Designing a minibinder against phage minor tail protein L

Our target was phage minor tail protein L from Chromobacteriaceae: MGVIHAEKQKLVPNAIVQLFELRPPPGVSVPAMRFTASGNGQAVTFQGLAYEAWAIEAKGFESSQKGAPRPKLSIGNVATLSDGREVRGIFTALVMQHQGLVGWQLVRRVTHAKFCEGGALADFPEMYPEETWLINRREADNGDAITFELRSGLDLAGKKAPGVLVTRYCPAHVVYRGAHCGYQGVAMFDAREQPVTDPRLDKCGKRLASCRIRGNLPHFGGCPGMRRYS

We started from this minibinder: MAAVLRIFRNPILIDFLLRQVRDMPDDEDMINYMTEALRIFLRLFGLGGDLTRRQARRIIERIVRRNPRRYRRYRRHR

Co-folded model of the target and the binder:
């Protein structure tokens, strides 16, 4: 049994973990950057990717009657050294090097601590539907943080997001081997696409890869935007 | 090392580093500050998270040597 720390919500198995990935546009040869504020000052690893501890927050993802959401991303701009001294503008320096991050993508992943490395279900990870946004422009740099306006690729009259980062999950209501999914093959795989022979381990990861390895792609992708419940 | 030095050909990043230390009269303290700041920068931005302190220090010394005019502009203790 792992250690459960009742005093900190982020260390309990069901604590919400938000993970952010900034990806450069095509043609920019730099690594993606990954951050989280959900690790109590520690990095969080999810599905083999490490997210560095950093002040990062996004708001405004809810849809409204007035149209598509325009979320805001706020990223910390101050690093603290081991001796307590501060490095101000550390993220501004990056932003200026990469031309204001115009055209960069933000991928937001939401999961629970139990599915992250060190959690009891890390070998069977689940997450809410992945969100992909474009950085539209820098709105503010107030000395402590930088704020960016985000927009969806679908803001352009039904235009689909660029194919570079179309990552979708089957909605939570789509049951593996059920009526919509339709997979009836005898081959079994775990949620990480590894072959298994124990029917109790036969699980769909609800990723494109999980559907592809089963030869079931025509049924993948259900209804975009459906929330996953687990 | 070479990938990191290419990034710091950008004068904006050079100015960022040198501006942080313009009021530090001790050269060793300045180098230690910039070394740690560089290590944090590289870790956060996926650019070389395994650099030792010694490796990062050598990069800082090279950046300073390659930019003598900028370095002198920011240093106050002359």
């Amino acid at each position: 049994m792992g250690v459960i720390h009742a005093e900190k919500q982020k260390l309990v198995p069901n604590a919400i973990v938000q993970l952010f990935e900034l990806r450069p546009p095509p043609g920019v040869s730099v690594p993606a950057m990954r951050f989280t504020a959900s690790g109590n000052g520690q990095a969080v690893t999810f599905q083999g990717l490490a997210y560095e501890a950093w002040a990062i927050e996004a708001k405004g993802f809810e849809s409204s009657q007035k149209g598509a959401p325009r979320p805001k991303l706020s990223i910390g701009n101050v690093a603290t050294l081991s001796d307590g001294r501060e490095v101000r503008g550390i993220f501004t320096a990056l932003v200026m090097q990469h031309q204001g991050l115009v055209g960069w993508q933000l991928v937001r992943r939401v999961t629970h601590a139990k599915f992250c490395e060190g959690g009891a279900l890390a070998d069977f990870p689940e997450m809410y539907p992945e969100e992909t946004w474009l950085i539209n422009r820098r709105e503010a740099d107030n000395g402590d943080a930088i704020t960016f306006e985000l927009r969806s690729g679908l803001d352009l009259a039904g235009k689909k997001a660029p194919g570079v980062l179309v990552t979708r999950y089957c909605p939570a209501h789509v049951v593996y081997r059920g009526a919509h999914c339709g997979y009836q093959g005898v081959a079994m795989f775990d949620a990480r696409e590894q072959p298994v022979t124990d029917p109790r381990l036969d699980k769909c990861g609800k990723r494109l890869a999980s559907c592809r390895i089963r030869g079931n792609l025509p049924h993948f992708g259900g209804c975009p935007g459906m929330r996953r419940y687990s | 090392m070479a990938a990191v030095l290419r990034i710091f050909r950008n004068p904006i990043l050079i100015d960022f580093l040198l501006r942080q230390v313009r009021d530090m009269p001790d050269d060793e303290d300045m180098i230690n500050y910039m070394t740690e700041a560089l290590r944090i920068f590289l870790r956060l931005f996926g650019l070389g998270g395994d650099l030792t302190r010694r490796q990062a220090r050598r990069i800082i010394e090279r950046i300073v040597r390659r930019n003598p005019r900028r370095y002198r502009r920011y240093r106050r203790h002359r």

Every structure and binding outcome here was computed, and nothing was measured.

The first mutant was L17F, in the binder's second helix, where the leucine had no lasting contact with the target. Once it was made, the predicted interaction stayed about as it was in the starting design. The phenylalanine found no steady partner either, which probably explains why its bulk mattered little. We kept the leucine.

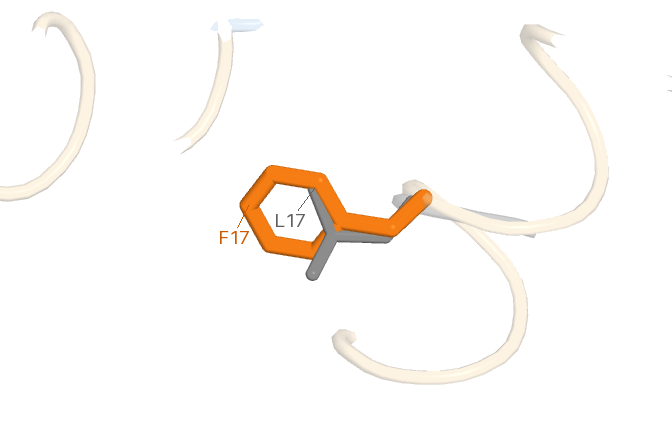
L17F, with the old side chain in gray and the new in orange; target residues, blue in the close-ups, are here too distant to be drawn. Each close-up shows one of several predicted models, with close polar atoms joined by dashes; the text follows the consensus of the predictions, so the two can differ.

Next came D29E, in the third helix, where the aspartate formed a salt bridge with the target's R85. On this substitution, predicted binding suffered. Glutamate kept the bridge, but the binder's Q20 lost its hydrogen bond to the backbone of target R88, and binder F45 left target F91. Charge alone was apparently not enough, and the longer side chain may have shifted the fit.

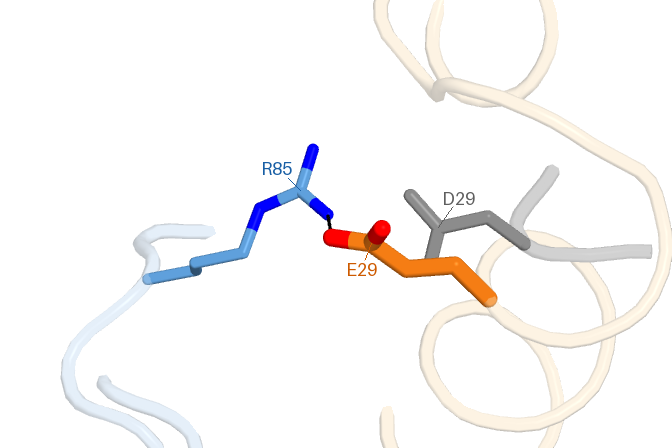
D29E beside the target's R85.

G46I replaced a loop glycine that only grazed the target's P31. Basically, it pushed predicted binding downward. Isoleucine made no more of that contact, and binder E36 stopped resting against target S82. Glycine allows backbone shapes that a branched residue resists, and this loop may need one.

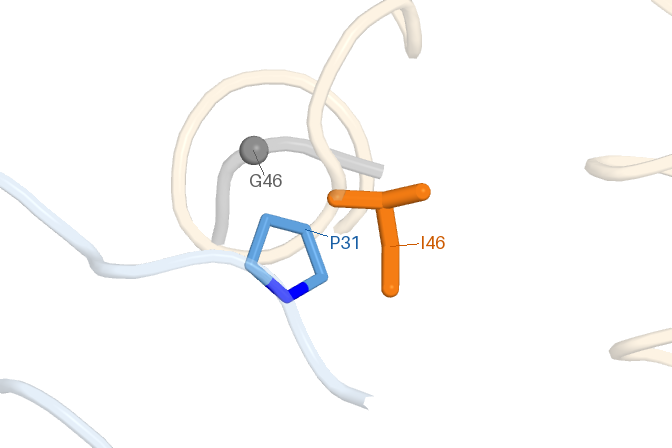
G46I near the target's P31.

L44P changed a third-helix leucine that lay against the target's F35, W54 and I90. It was roughly binding-neutral in the prediction. Proline kept F35, traded the others for target M33, E52 and F91, and made a backbone hydrogen bond with the backbone of target R34. These contacts may have offset proline's usual cost in a helix. The leucine stayed.

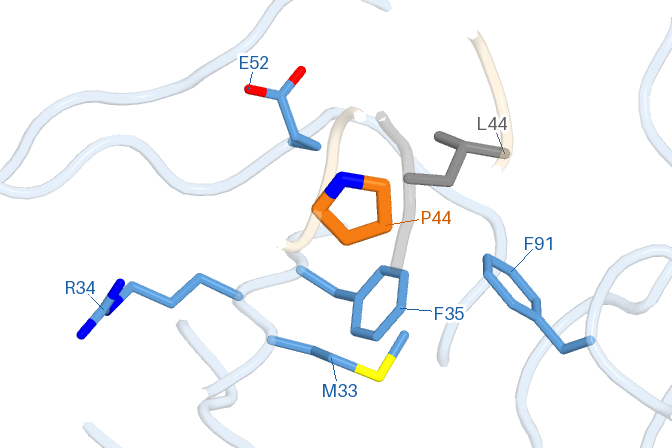
L44P, with the old binder laid onto the new pose, among target M33, R34, F35, E52 and F91.

One turn back, I40L altered a residue touching the target's A79 and I90. Once it was made, the modelled interaction was undermined. Leucine kept those partners and added target L81, but binder E36 lost both its packing and its hydrogen bonding with target S82. The new greasy contact seems to have come at the expense of a more useful polar one.

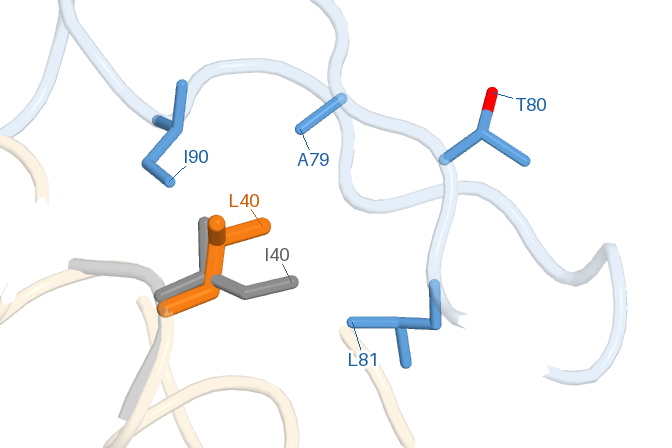
I40L with target A79, T80, L81 and I90.

D29T returned to the aspartate paired with the target's R85. Here, predicted binding suffered badly. Threonine hardly reached the arginine, and binder Q20 again lost its hydrogen bond to target R88. A neutral side chain cannot form a salt bridge, which likely explains why this cost more than glutamate had.

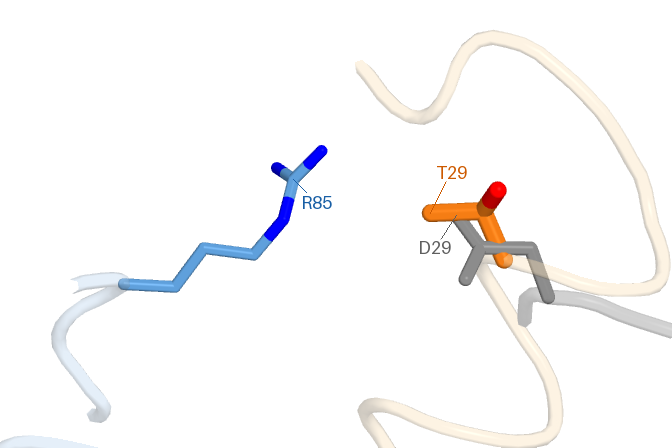
D29T beside the target's R85.

F41Y added a hydroxyl to a third-helix ring that rested on the target's I90. Basically, it pushed predicted binding upward, and this mutant became the best design so far. Tyrosine kept I90, reached A93 and L94 on the same target helix, and hydrogen-bonded to Q97. Binder N10 also engaged Q97, and binder F16 met target R88, although binder L13 and F45 gave up some contacts. The gain may reflect a better overall seating against that helix more than any single bond.

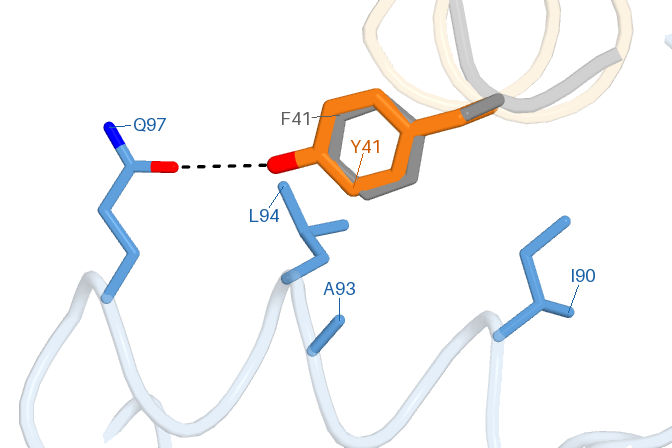
F41Y against target I90, A93, L94 and Q97.

With Y41 carried forward, E36D shortened a third-helix glutamate that touched the target's L81 and S82 and hydrogen-bonded to the serine's side chain and backbone. It was a loss for predicted binding. Aspartate held on to L81 but let go of S82 entirely. Since the charge was unchanged, reach was probably what mattered.

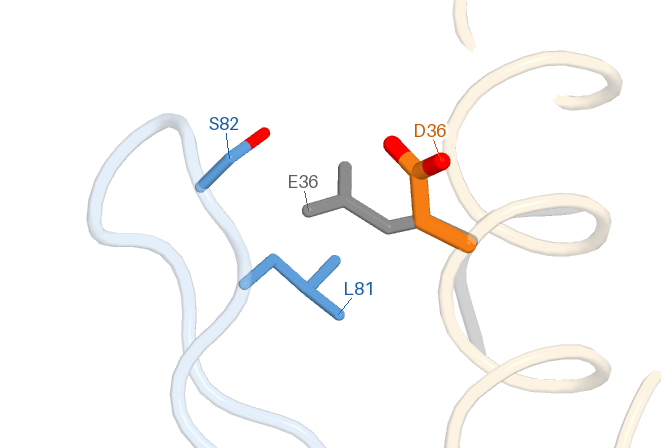
E36D with target L81 and S82.

G46I was then tried alongside Y41, in a design where the loop glycine just brushed the target's A32. Once it was made, the predicted interaction was severely undermined. Isoleucine only skimmed target P31, while binder F16, E36 and Y41 lost their packing against target R88, S82 and A93, respectively. A less pliable loop may have disturbed the fit well beyond its own position.

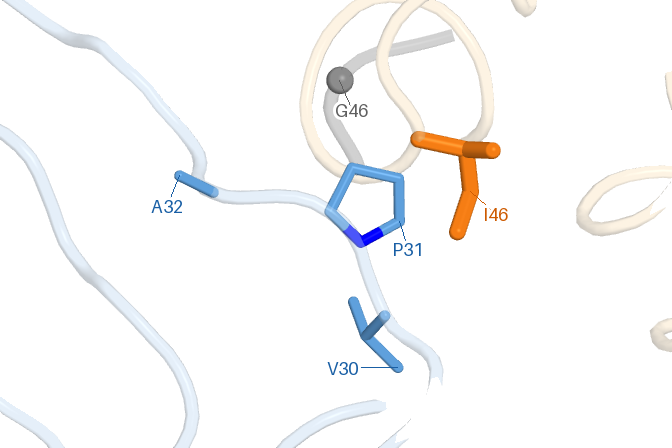
G46I near target V30, P31 and A32.

Q20V took us to the second helix, where the glutamine lay against the target's V87 and hydrogen-bonded to the backbone of R88. On this substitution, computed binding suffered. Valine still touched V87, but its side chain cannot form hydrogen bonds, and losing the link to the target's backbone was the likely cost.

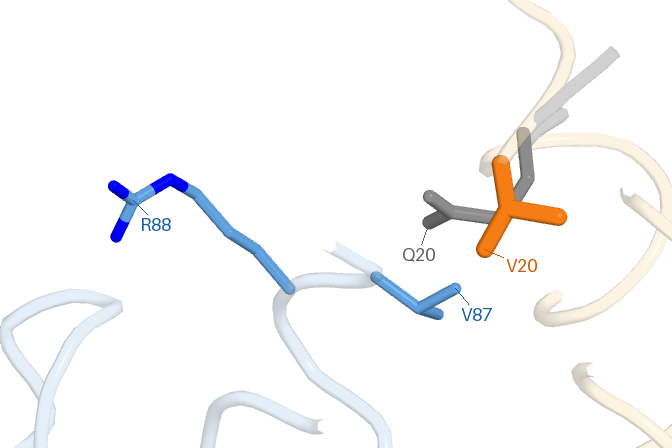
Q20V with target V87 and R88.

Q20M offered a longer, flexible replacement for the same glutamine, beside the same target V87 and R88. Basically, it pushed predicted binding sharply downward. Methionine also kept V87 and lost the hydrogen bond, and binder F16 came away from both target residues. Length, it seems, could not stand in for the polar amide.

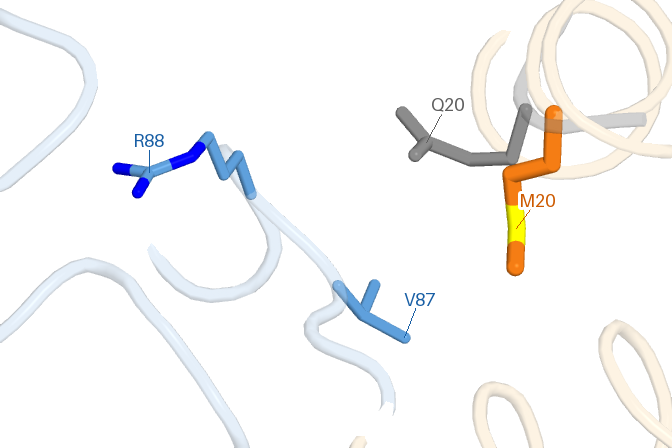
Q20M with target V87 and R88.

D29P put proline in place of the third-helix aspartate that bridged to the target's R85. It was a large loss for predicted binding. Proline scarcely met the arginine, and binder E36 lost its hydrogen bonding to target S82. As with threonine, the missing charge was a likely cause, perhaps compounded by strain in the helix.

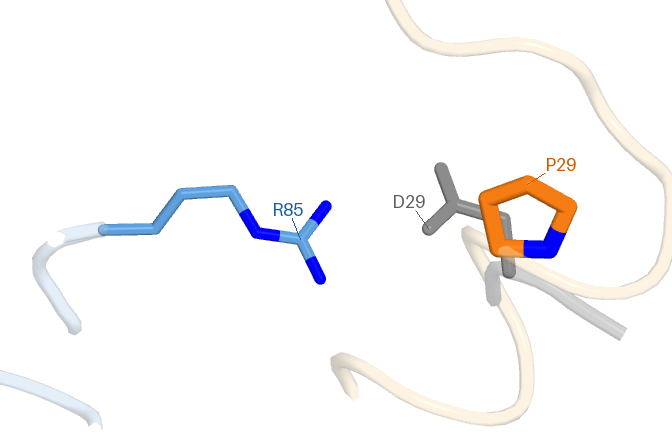
D29P beside the target's R85.

Y33R replaced a third-helix tyrosine that lay across the target's L81, R85 and V87 and hydrogen-bonded to the backbone of E86. Once it was made, the modelled interaction was greatly weakened. Arginine retained L81 and the bond to E86 but lost R85 and V87, and binder Q20 lost its bond to target R88. The flat ring probably suited this strand surface, and a positive charge next to R85 may have been unwelcome.

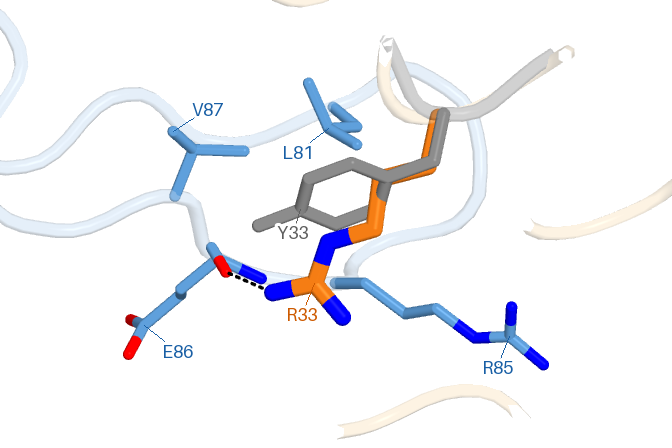
Y33R among target L81, R85, E86 and V87.

Y41M revisited the tyrosine that touched the target's I90, A93 and L94 and bonded to Q97. In this case, predicted binding was essentially unaffected. Methionine touched only I90, but binder L13 picked up target A93 and Q97, and binder L47 met target P31. Other residues apparently compensated, so the tyrosine's own contacts were not indispensable. The best design so far kept Y41.

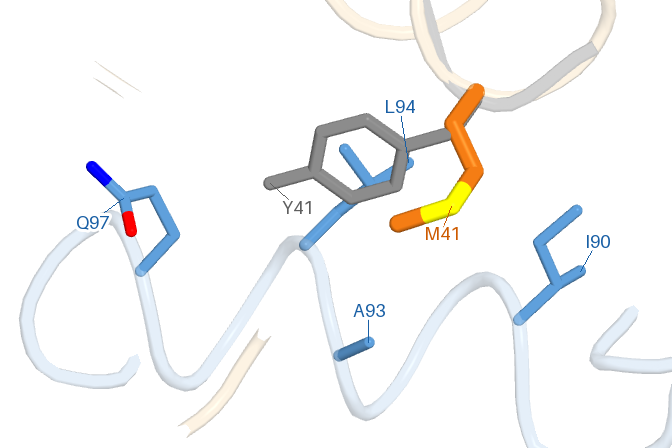
Y41M with target I90, A93, L94 and Q97.

N10R changed an asparagine, in the loop before the second helix, that touched and hydrogen-bonded to the target's Q97. Basically, it pushed predicted binding upward, and R10 joined Y41 in the best design so far. Arginine bonded to the backbone of Q97, while the backbone of binder I7 also bonded to that glutamine and binder F45 settled against it. Binder Y41 lost its own bond there. This rearrangement around Q97 may account for the gain, as the new charge formed no salt bridge with the target.

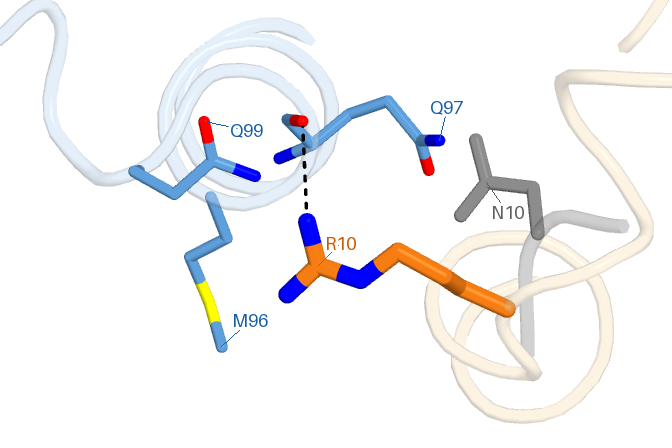
N10R with target M96, Q97 and Q99.

With R10 and Y41 in place, E36D again shortened the glutamate that touched target L81 and S82 and hydrogen-bonded to the serine. It was a heavy loss for predicted binding. Aspartate once more kept only L81, and binder F45 came off target Q97 and H98. Seeing S82 lost in both settings strengthened the inference that this position needs glutamate's length.

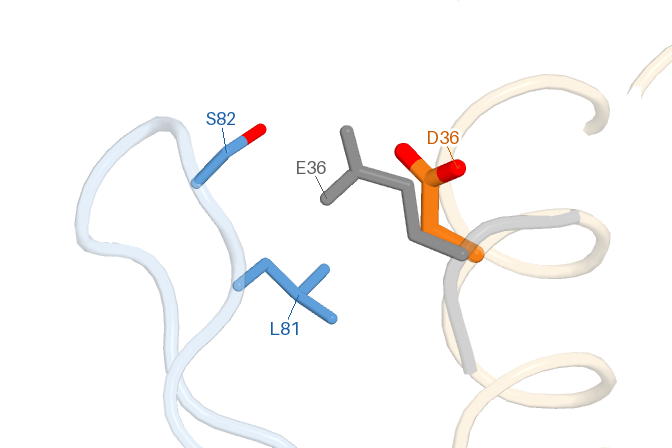
E36D beside target L81 and S82.

The best design overall carried F41Y and N10R, and was predicted to bind far better than the starting one, with a confidently modelled interface. Its sequence was: MAAVLRIFRRPILIDFLLRQVRDMPDDEDMINYMTEALRIYLRLFGLGGDLTRRQARRIIERIVRRNPRRYRRYRRHR

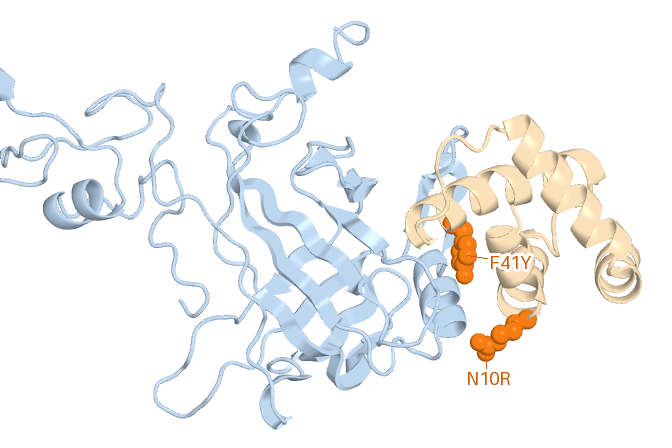
The whole final complex, with the target in pale blue, the binder in pale orange, and the side chains from N10R and F41Y as orange spheres.

So what does this target want from a binder? Around the target's L81 to R88, the predictions favored precisely placed polar groups: binder D29 for the salt bridge to R85, E36 to reach S82, Q20 to bond to the backbone of R88, and Y33 to cover L81, R85 and V87 while bonding to the backbone of E86.

Along the target helix from I90 to H98, they favored hydrophobic packing, with isoleucine over leucine at binder position 40 and tyrosine at 41, where methionine did about as well. They also favored arginine at binder position 10, reaching the backbone of target Q97. Binder F16 and F45 lay against that helix too, and binder R43 paired with target E52, but these were never varied. Binder positions 17 and 44 tolerated the one substitution each received.

The predictions argued against removing the charge at binder position 29, swapping aspartate and glutamate at 29 or 36, making 20 hydrophobic, putting arginine at 33, or replacing the loop glycine at 46 with isoleucine. In these models, a side chain's length and shape mattered even when its chemistry stayed the same.